# Designing a minibinder for an autophagy-related protein

The target is an autophagy-related protein from Pentapetalae.

Target sequence: MGKIPSFKDEFTFDQRLEESRDILAKYPNRVPVIVERYSKADLPEMEKKKYLVPRDMSVGQFIHILSLRLRLSPGKALFVFVKNTLPQTATLMDSLYESFKEDDGFLYMCYSSEKTFGCATNQITQV

Starting binder sequence: LKEAVEFAIDRIEEILKKVENEDLRKVVEDLLKDVSEASEEELEDVVEKYFEIIEEKAKKYPSDEDWVYADVIDELNVLLHILAEAIEAANQ

A model of the two together, with the target as the first chain:
Amino acid sequence: MGKIPSFKDEFTFDQRLEESRDILAKYPNRVPVIVERYSKADLPEMEKKKYLVPRDMSVGQFIHILSLRLRLSPGKALFVFVKNTLPQTATLMDSLYESFKEDDGFLYMCYSSEKTFGCATNQITQV
Amino acid sequence: LKEAVEFAIDRIEEILKKVENEDLRKVVEDLLKDVSEASEEELEDVVEKYFEIIEEKAKKYPSDEDWVYADVIDELNVLLHILAEAIEAANQ
């Protein structure tokens, strides 16, 4: 049953753009992020998809938040992707947002239990 | 342990600047004070206390209508887990 709609399936471009503009105006020190499970990942799906993330938070800190929401055991691998890229954990969310935000004003990320998944091949550049 | 406490204090101060809900602001203010003043022996009790407080606040306001409220709850929860892990490590 692959009927769980994505954020883009639930809302039109204009709705998403209006929301991101309103959010950025109200919370200038945060960035709007959509986090969704890679559809074939062996991980639970989170109901909460929308996150307002401090610009000065690192990717590693954000991954820690997601790991706690998923109730993952210590040491369980969690990989979070942006457009087939695994961002470095030291990268600030501000930098990631500005580099990868979409035209609707949201940064889209997905998570998986594996470094490889069907929509993102050849994503790993090297070590 | 001291490095984790200093990190937590810095993050709590940043959270306090951005929280708008008065009930949650009071919680964040009290957490900052209690963590700042706790001895190493008291810190575990402080962490347990605030895990319970945060859980109650999350239940009371489960709505999506306040994005920042939900995200602040997540941020506080991570900080408490960081402190709990540092306390466990110090006891080893």

All structures here are computed, and each change in binding reflects how a prediction model rates a variant's interface, not a measurement.

## Binder helix 4 and the target helix beside it

Problem: In round 1, what does Asn77Trp/His81Tyr do to the starting binder?

Solution: The modelled interface deteriorates. Both positions lie in binder helix 4, where His81 rests against target Leu68 and Asn77 only grazes it. With two larger aromatic side chains there, the binder cannot be placed reliably. Crowding is a possible cause, and the starting design stays.

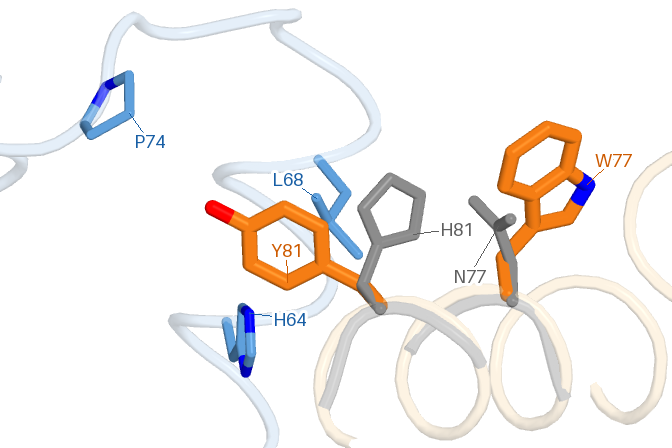
Asn77Trp/His81Tyr is overlaid on the starting pose, with old side chains gray, new ones orange, and target His64, Leu68 and Pro74 blue. In every panel, a dashed line is a polar contact in that particular model; the text follows the consensus of the predictions, so the two can differ.

Problem: How does Ala4Val/Asp74Trp fare in round 2?

Solution: It scores below the starting design and is dropped. Binder Ala4, in helix 1, has no consistent target contact, but Asp74 lies against target Ile65 and forms a salt bridge with target Arg69. Tryptophan cannot replace that charge pair, which may be why no dependable binding mode emerges.

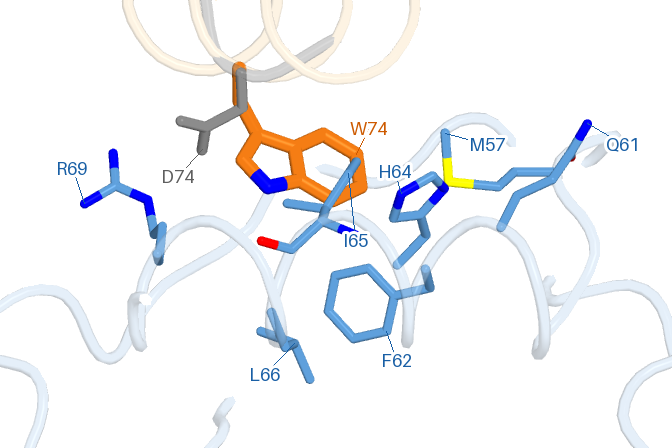
Asp74Trp is overlaid on the starting pose near target Gln61, Ile65 and Arg69.

Problem: What follows from Asp71Pro/Asp74Asn in round 3?

Solution: The variant is a poorer predicted binder than the start, which is retained. Binder Asp71 pairs with target Lys48, touches target Tyr51 and Leu52, and hydrogen-bonds to the latter's backbone. The mutations remove two charges used in salt bridges, and proline may also distort helix 4. Either could explain the variant's uncertain placement.

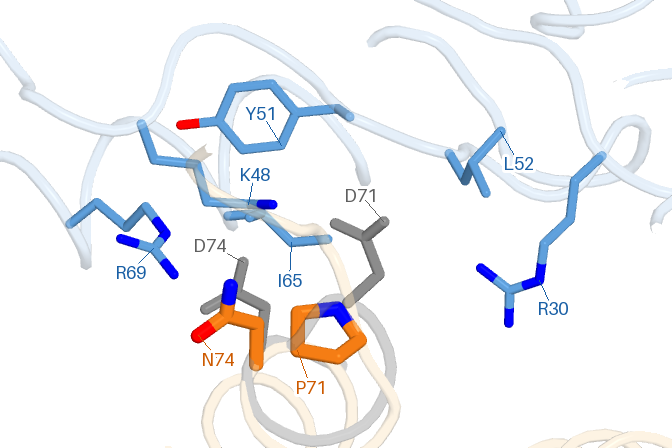
Asp71Pro/Asp74Asn is overlaid on the starting pose beside target Lys48, Tyr51, Leu52 and Arg69.

## Around target Tyr27 and Arg30

Problem: Round 4 introduces Lys18Glu/Val68Phe. How does the interface respond?

Solution: The modelled interface improves greatly, and this becomes the best design so far. In binder helix 1, Lys18 holds a positive charge near target Arg30, whereas glutamate makes a salt bridge with it. In helix 4, Val68 meets only target Tyr27, while phenylalanine also reaches target Arg30 and Leu52. Binder Ser63 and Glu75 gain contacts with target Lys48 and Met57, respectively. Charge matching and fuller packing plausibly both help, but their shares cannot be separated.

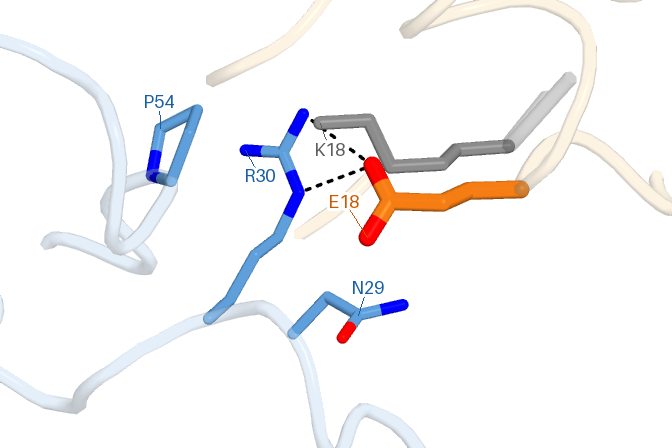
Lys18Glu appears with target Asn29, Arg30 and Pro54.

Problem: Where does Phe7Leu/Phe68Gln rank in round 5?

Solution: It scores below the best design so far and is set aside. Binder position 7 loses its faint contact with target Gln61. Binder Gln68 merely brushes target Tyr27, giving up the ring's packing against target Arg30 and Leu52. A few neighbouring contacts shift too, but the lost aromatic surface seems the likeliest cost.

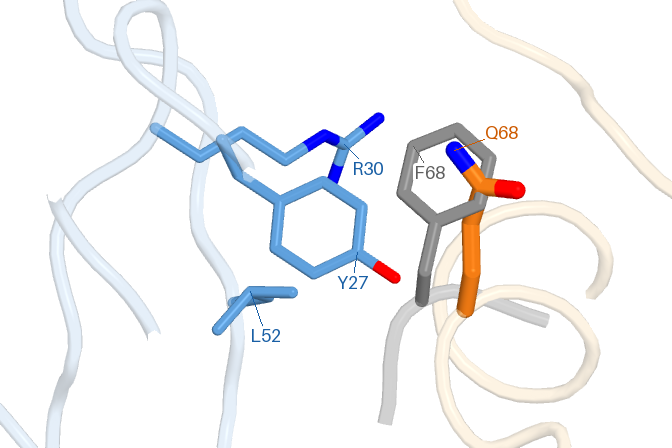
Phe68Gln is shown beside target Tyr27, Arg30 and Leu52.

Problem: What is the effect of Arg11Leu/Phe68Arg in round 6?

Solution: The modelled interface deteriorates sharply, so neither mutation is kept. Leucine cannot maintain the salt bridge from binder Arg11 to target Asp56, and arginine at binder position 68 would bring positive charge toward target Arg30. Both explanations rest on the earlier structure, since the variant has no trustworthy placement.

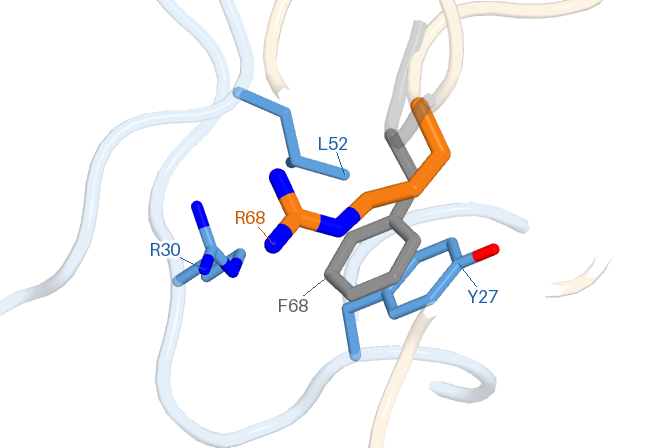
Phe68Arg is drawn with target Tyr27, Arg30 and Leu52.

## Charged positions along binder helices 1 and 4

Problem: How does Asp74Lys/Ile82Asn compare in round 7?

Solution: It is a much poorer predicted binder and is discarded. Binder Ile82 only skims target His64, whereas Asp74 pairs with target Arg69. Lysine would turn that attraction into repulsion, a plausible reason why the prediction fails to settle on a complex.

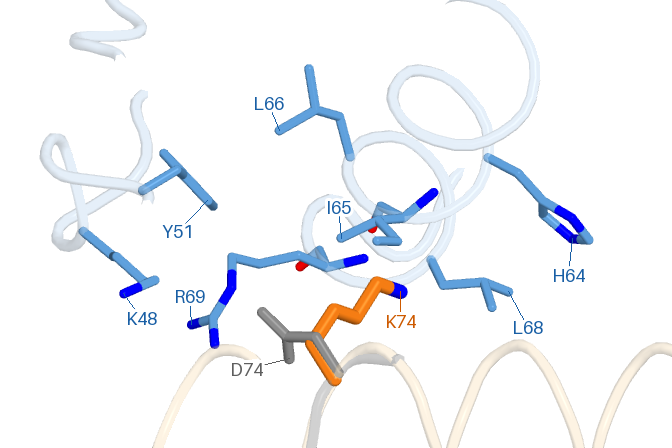
Asp74Lys is superimposed on the earlier pose near target Lys48, Ile65 and Arg69.

Problem: Round 8 tries Asp71Glu/Glu75Tyr. What happens?

Solution: The pair scores far below the round 4 design, which stays. Binder position 71 keeps its charge but grows longer, possibly upsetting its fit at target Lys48 and Leu52. Tyrosine removes the charge through which binder Glu75 pairs with target Arg30. The new arrangement is too uncertain to show which matters more.

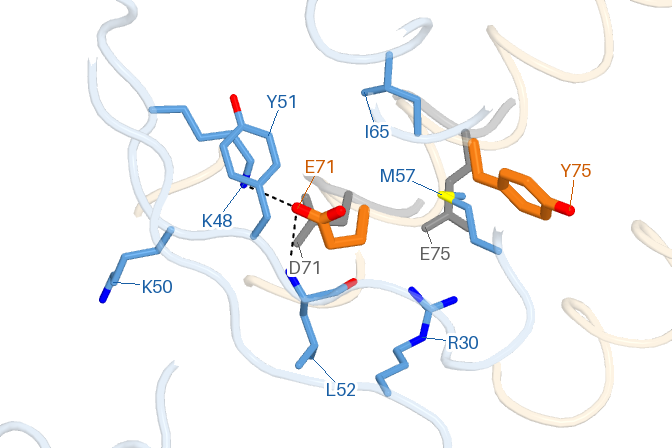
Asp71Glu/Glu75Tyr appears among target Arg30, Lys48, Leu52 and Met57.

Problem: What does Phe7Asn/Arg11Ile do in round 9?

Solution: The modelled interface deteriorates markedly, and the mutations are dropped. Binder Phe7 has little contact with target Gln61, while Arg11 bridges to target Asp56. As in round 6, a nonpolar residue at position 11 accompanies an unreliable placement. This suggests that the bridge matters, although losing Phe7 could also affect the binder's own fold.

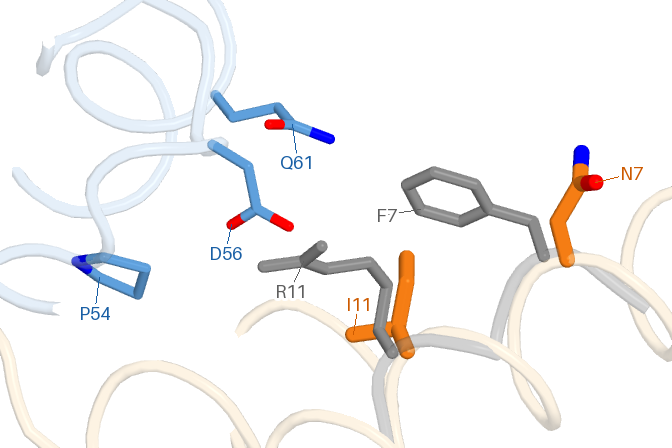
Phe7Asn/Arg11Ile is superimposed on the earlier pose by target Pro54, Asp56 and Gln61.

Problem: How does round 10 turn out with Phe68Val/Asp74Trp?

Solution: The variant scores far below the best design so far and is not kept. Binder position 68 returns to the valine that reaches only target Tyr27 in the starting design, and tryptophan again removes the acid facing target Arg69. No convincing complex is predicted, and both losses may contribute.

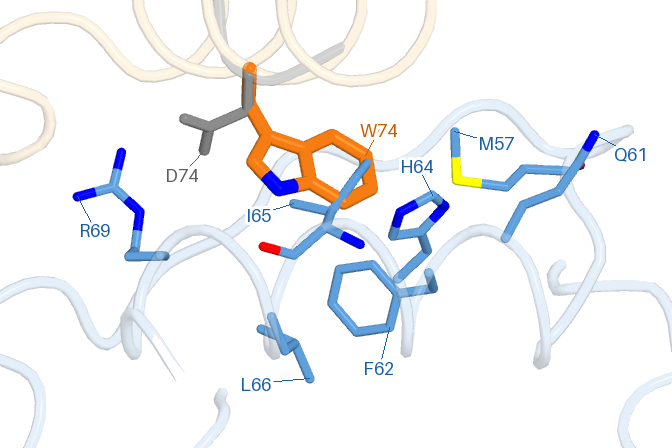
Asp74Trp is overlaid on the earlier pose among target Phe62, Ile65 and Arg69.

Problem: What does Glu75Trp do by itself in round 11?

Solution: It gives a much poorer predicted binder, so glutamate stays. Tryptophan preserves contact with target Pro54 and Met57 and adds target Ile65, but loses the salt bridge to target Arg30. Binder Glu18 also stops packing against that arginine. Extra nonpolar contact apparently cannot make up for the charge pair here.

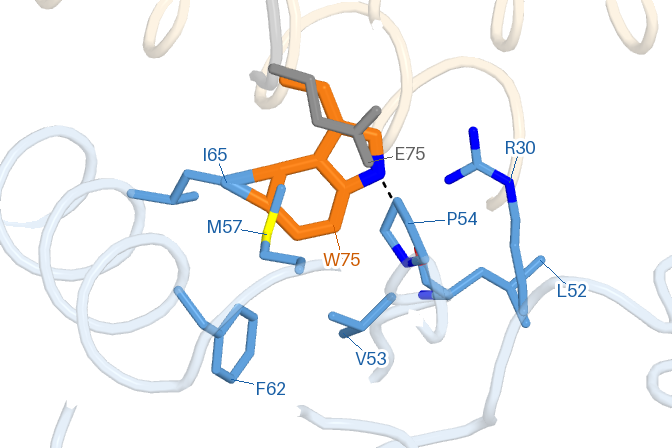
Glu75Trp is shown with target Arg30, Pro54, Met57 and Ile65.

Problem: Round 12 brings Glu75Met/His81Phe. Where does it land?

Solution: It scores far below the round 4 design and is rejected. Binder Met75 touches target Ile65 in place of Arg30, Pro54 and Met57, and binder Phe81 hardly reaches target Leu68. Packing also loosens between binder Asp74 and Val78 and the target helix. Every replacement tried for Glu75 removes its charge and accompanies a large drop, pointing to the salt bridge.

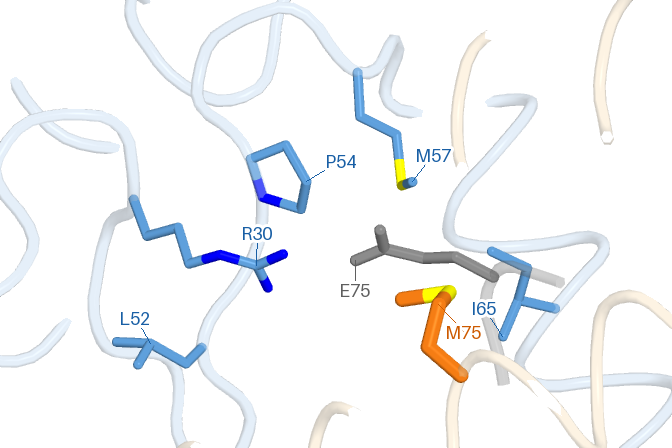
Glu75Met is drawn near target Arg30, Pro54, Met57 and Ile65.

## Binder helix 1 opposite target Arg30 and Asp56

Problem: What comes of Arg11Lys/Glu18Tyr in round 13?

Solution: The modelled interface deteriorates, and the pair is left behind. Binder Lys11 remains positive but scarcely contacts target Asp56, suggesting that arginine's reach or shape matters. Binder Tyr18 trades the salt bridge with target Arg30 for a hydrogen bond to target Asn29, which seems too little to offset two lost charge pairs.

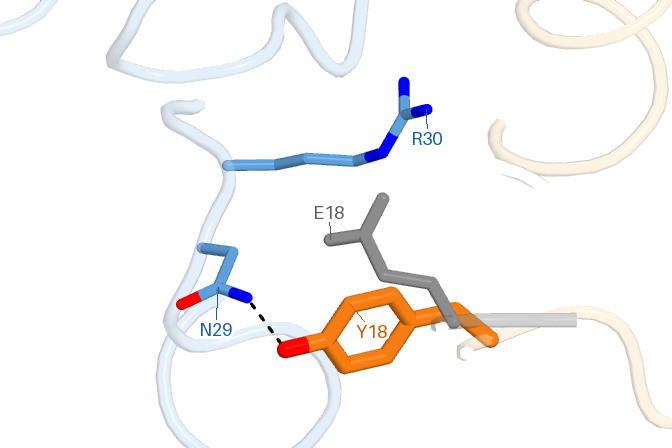
Glu18Tyr appears beside target Asn29 and Arg30.

Problem: How does Arg11Tyr/Glu18Thr perform in round 14?

Solution: It is a poorer predicted binder, so the round 4 design stands. Binder Tyr11 only brushes target Pro54 and Met57, and the short Thr18 only grazes target Tyr27 and Arg30. These glancing contacts probably cannot substitute for the two salt bridges from helix 1.

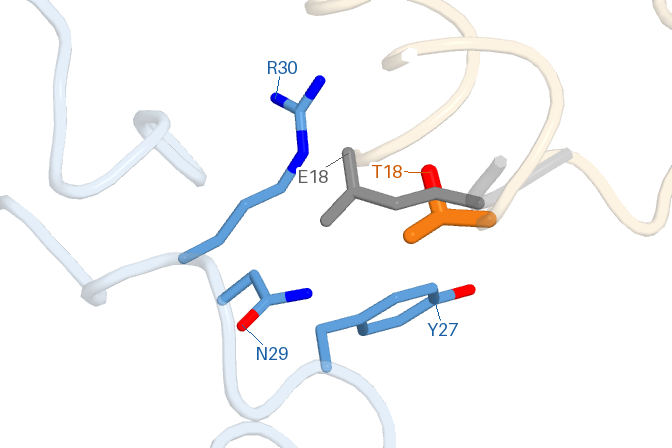
Glu18Thr is shown with target Tyr27, Asn29 and Arg30.

## The target's Leu52 strand and adjoining helix

Problem: What does Asp71Met do by itself in round 15?

Solution: It scores above the round 4 design and becomes the best design so far. The binder gives up a salt bridge to target Lys48 and a hydrogen bond to the backbone of target Leu52. In exchange, methionine keeps contact with target Tyr51 and Leu52 and extends to Val53, Met57 and Phe62. A flexible nonpolar chain appears to suit this hydrophobic pocket better than an acid. Binder Asp64, in a loop, also gains hydrogen bonds to the backbone of target Lys49 and Lys50.

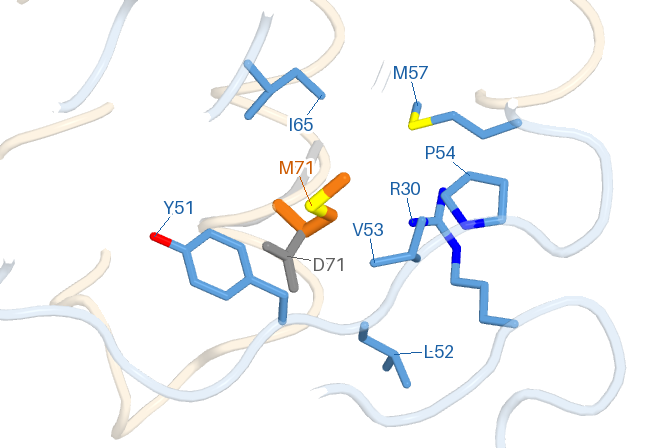
Asp71Met is drawn among target Tyr51, Leu52, Val53 and Met57.

Problem: Round 16 adds Glu14Lys/Val78Arg. What is the result?

Solution: The modelled interface improves, and both mutations are carried forward. Binder Glu14 has no regular target partner, but lysine forms a salt bridge with target Asp56. Binder Arg78 retains valine's contacts with target His64, Ile65 and Leu68, adds target Gln61, and hydrogen-bonds to that histidine. Its long stem can pack while its tip makes a polar contact. Either mutation, or both, could account for the gain.

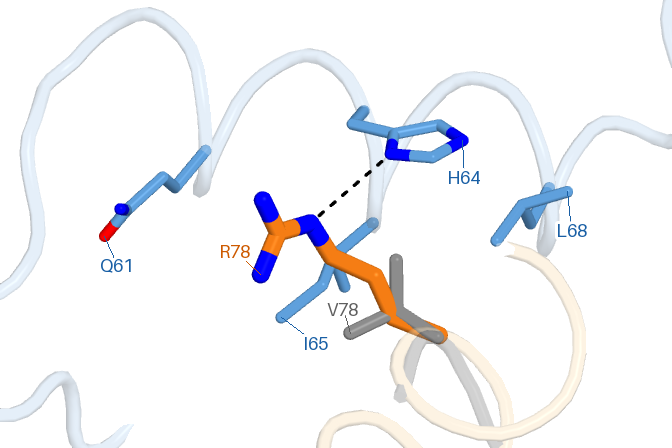
Val78Arg appears with target Gln61, His64, Ile65 and Leu68.

Problem: How does Met71Gln/Arg78Ile fare in round 17?

Solution: It scores far below the round 16 design and is dropped. Glutamine is similar to methionine in length but polar, and of the target pocket it contacts only Leu52. Binder Ile78 still lies against the target helix, without the Gln61 contact or the His64 hydrogen bond. Binder Asp64 also loses a hydrogen bond to target Lys50. The drop probably reflects several of these losses.

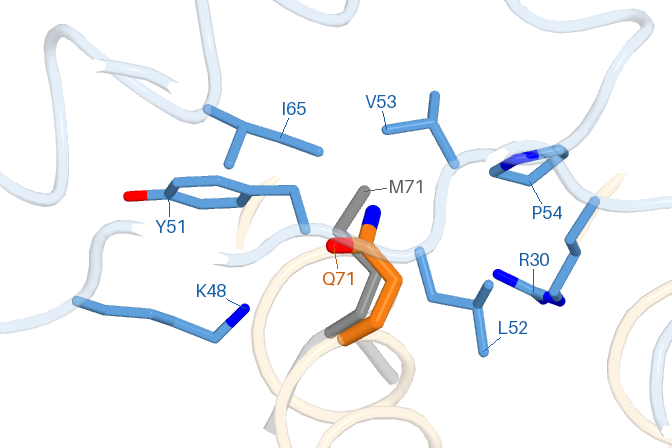
Met71Gln is shown near target Lys48, Tyr51, Leu52 and Val53.

Problem: What changes with Glu18Gln/Ala70Leu in round 18?

Solution: The variant is a poorer predicted binder and is not adopted. Binder Gln18 offers target Arg30 a hydrogen bond in place of a salt bridge, and the bulkier Leu70 makes less contact with target Lys48 than alanine does. Binder Lys14 loses its bridge to target Asp56, and binder Asp64 loses hydrogen bonds to the target backbone. Although binder Trp67 gains contact with target Glu19, the overall fit seems less favourable.

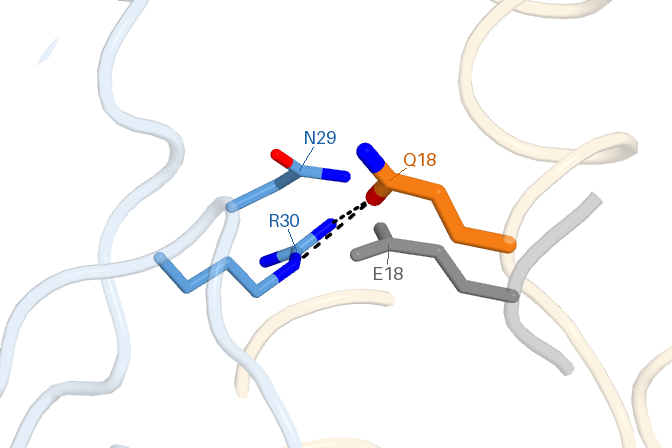
Glu18Gln is drawn beside target Asn29 and Arg30.

## The whole interface

The best design overall comes from round 16. It carries Glu14Lys/Lys18Glu/Val68Phe/Asp71Met/Val78Arg, scores far above the start, and has a confidently predicted interface.

Final binder sequence: LKEAVEFAIDRIEKILKEVENEDLRKVVEDLLKDVSEASEEELEDVVEKYFEIIEEKAKKYPSDEDWFYAMVIDELNRLLHILAEAIEAANQ

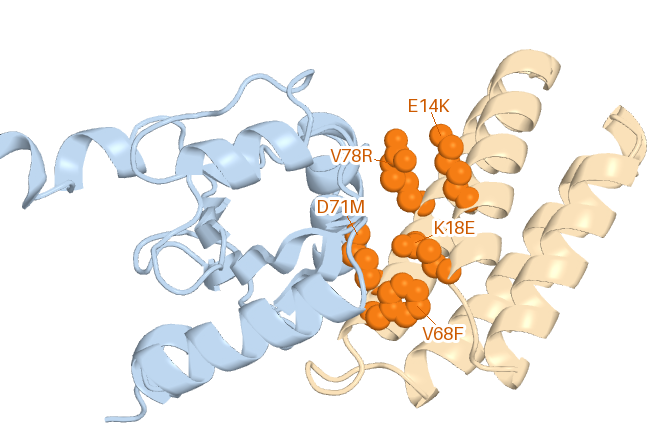
The final complex shows the target in pale blue and the binder in pale orange, with side chains that differ from the start as orange spheres.

The predictions favor a hydrophobic centre on binder helix 4. Phe68 covers target Tyr27, Arg30 and Leu52, and Met71 reaches the pocket formed by target Tyr51, Leu52, Val53, Met57 and Phe62. Binder Trp67, never varied, packs broadly against target Ile23, Pro32, Lys50, Tyr51, Leu52 and Phe106. Further along, binder Arg78 and His81 lie against the target helix, while the loop residue Asp64 hydrogen-bonds to the backbone of target Lys49 and Lys50.

Around this centre, they favor complementary charges: binder Glu18 and Glu75 for target Arg30, binder Asp74 for target Arg69, and binder Arg11 and Lys14 for target Asp56. Only positions 71 and 75 are tested by single mutations, so the other preferences are less certain.

The predictions argue against positive charge facing target Arg30 or Arg69, against polar replacements for binder Phe68 and Met71, and against trading the salt bridges at binder positions 11, 18, 74 and 75 for bulk.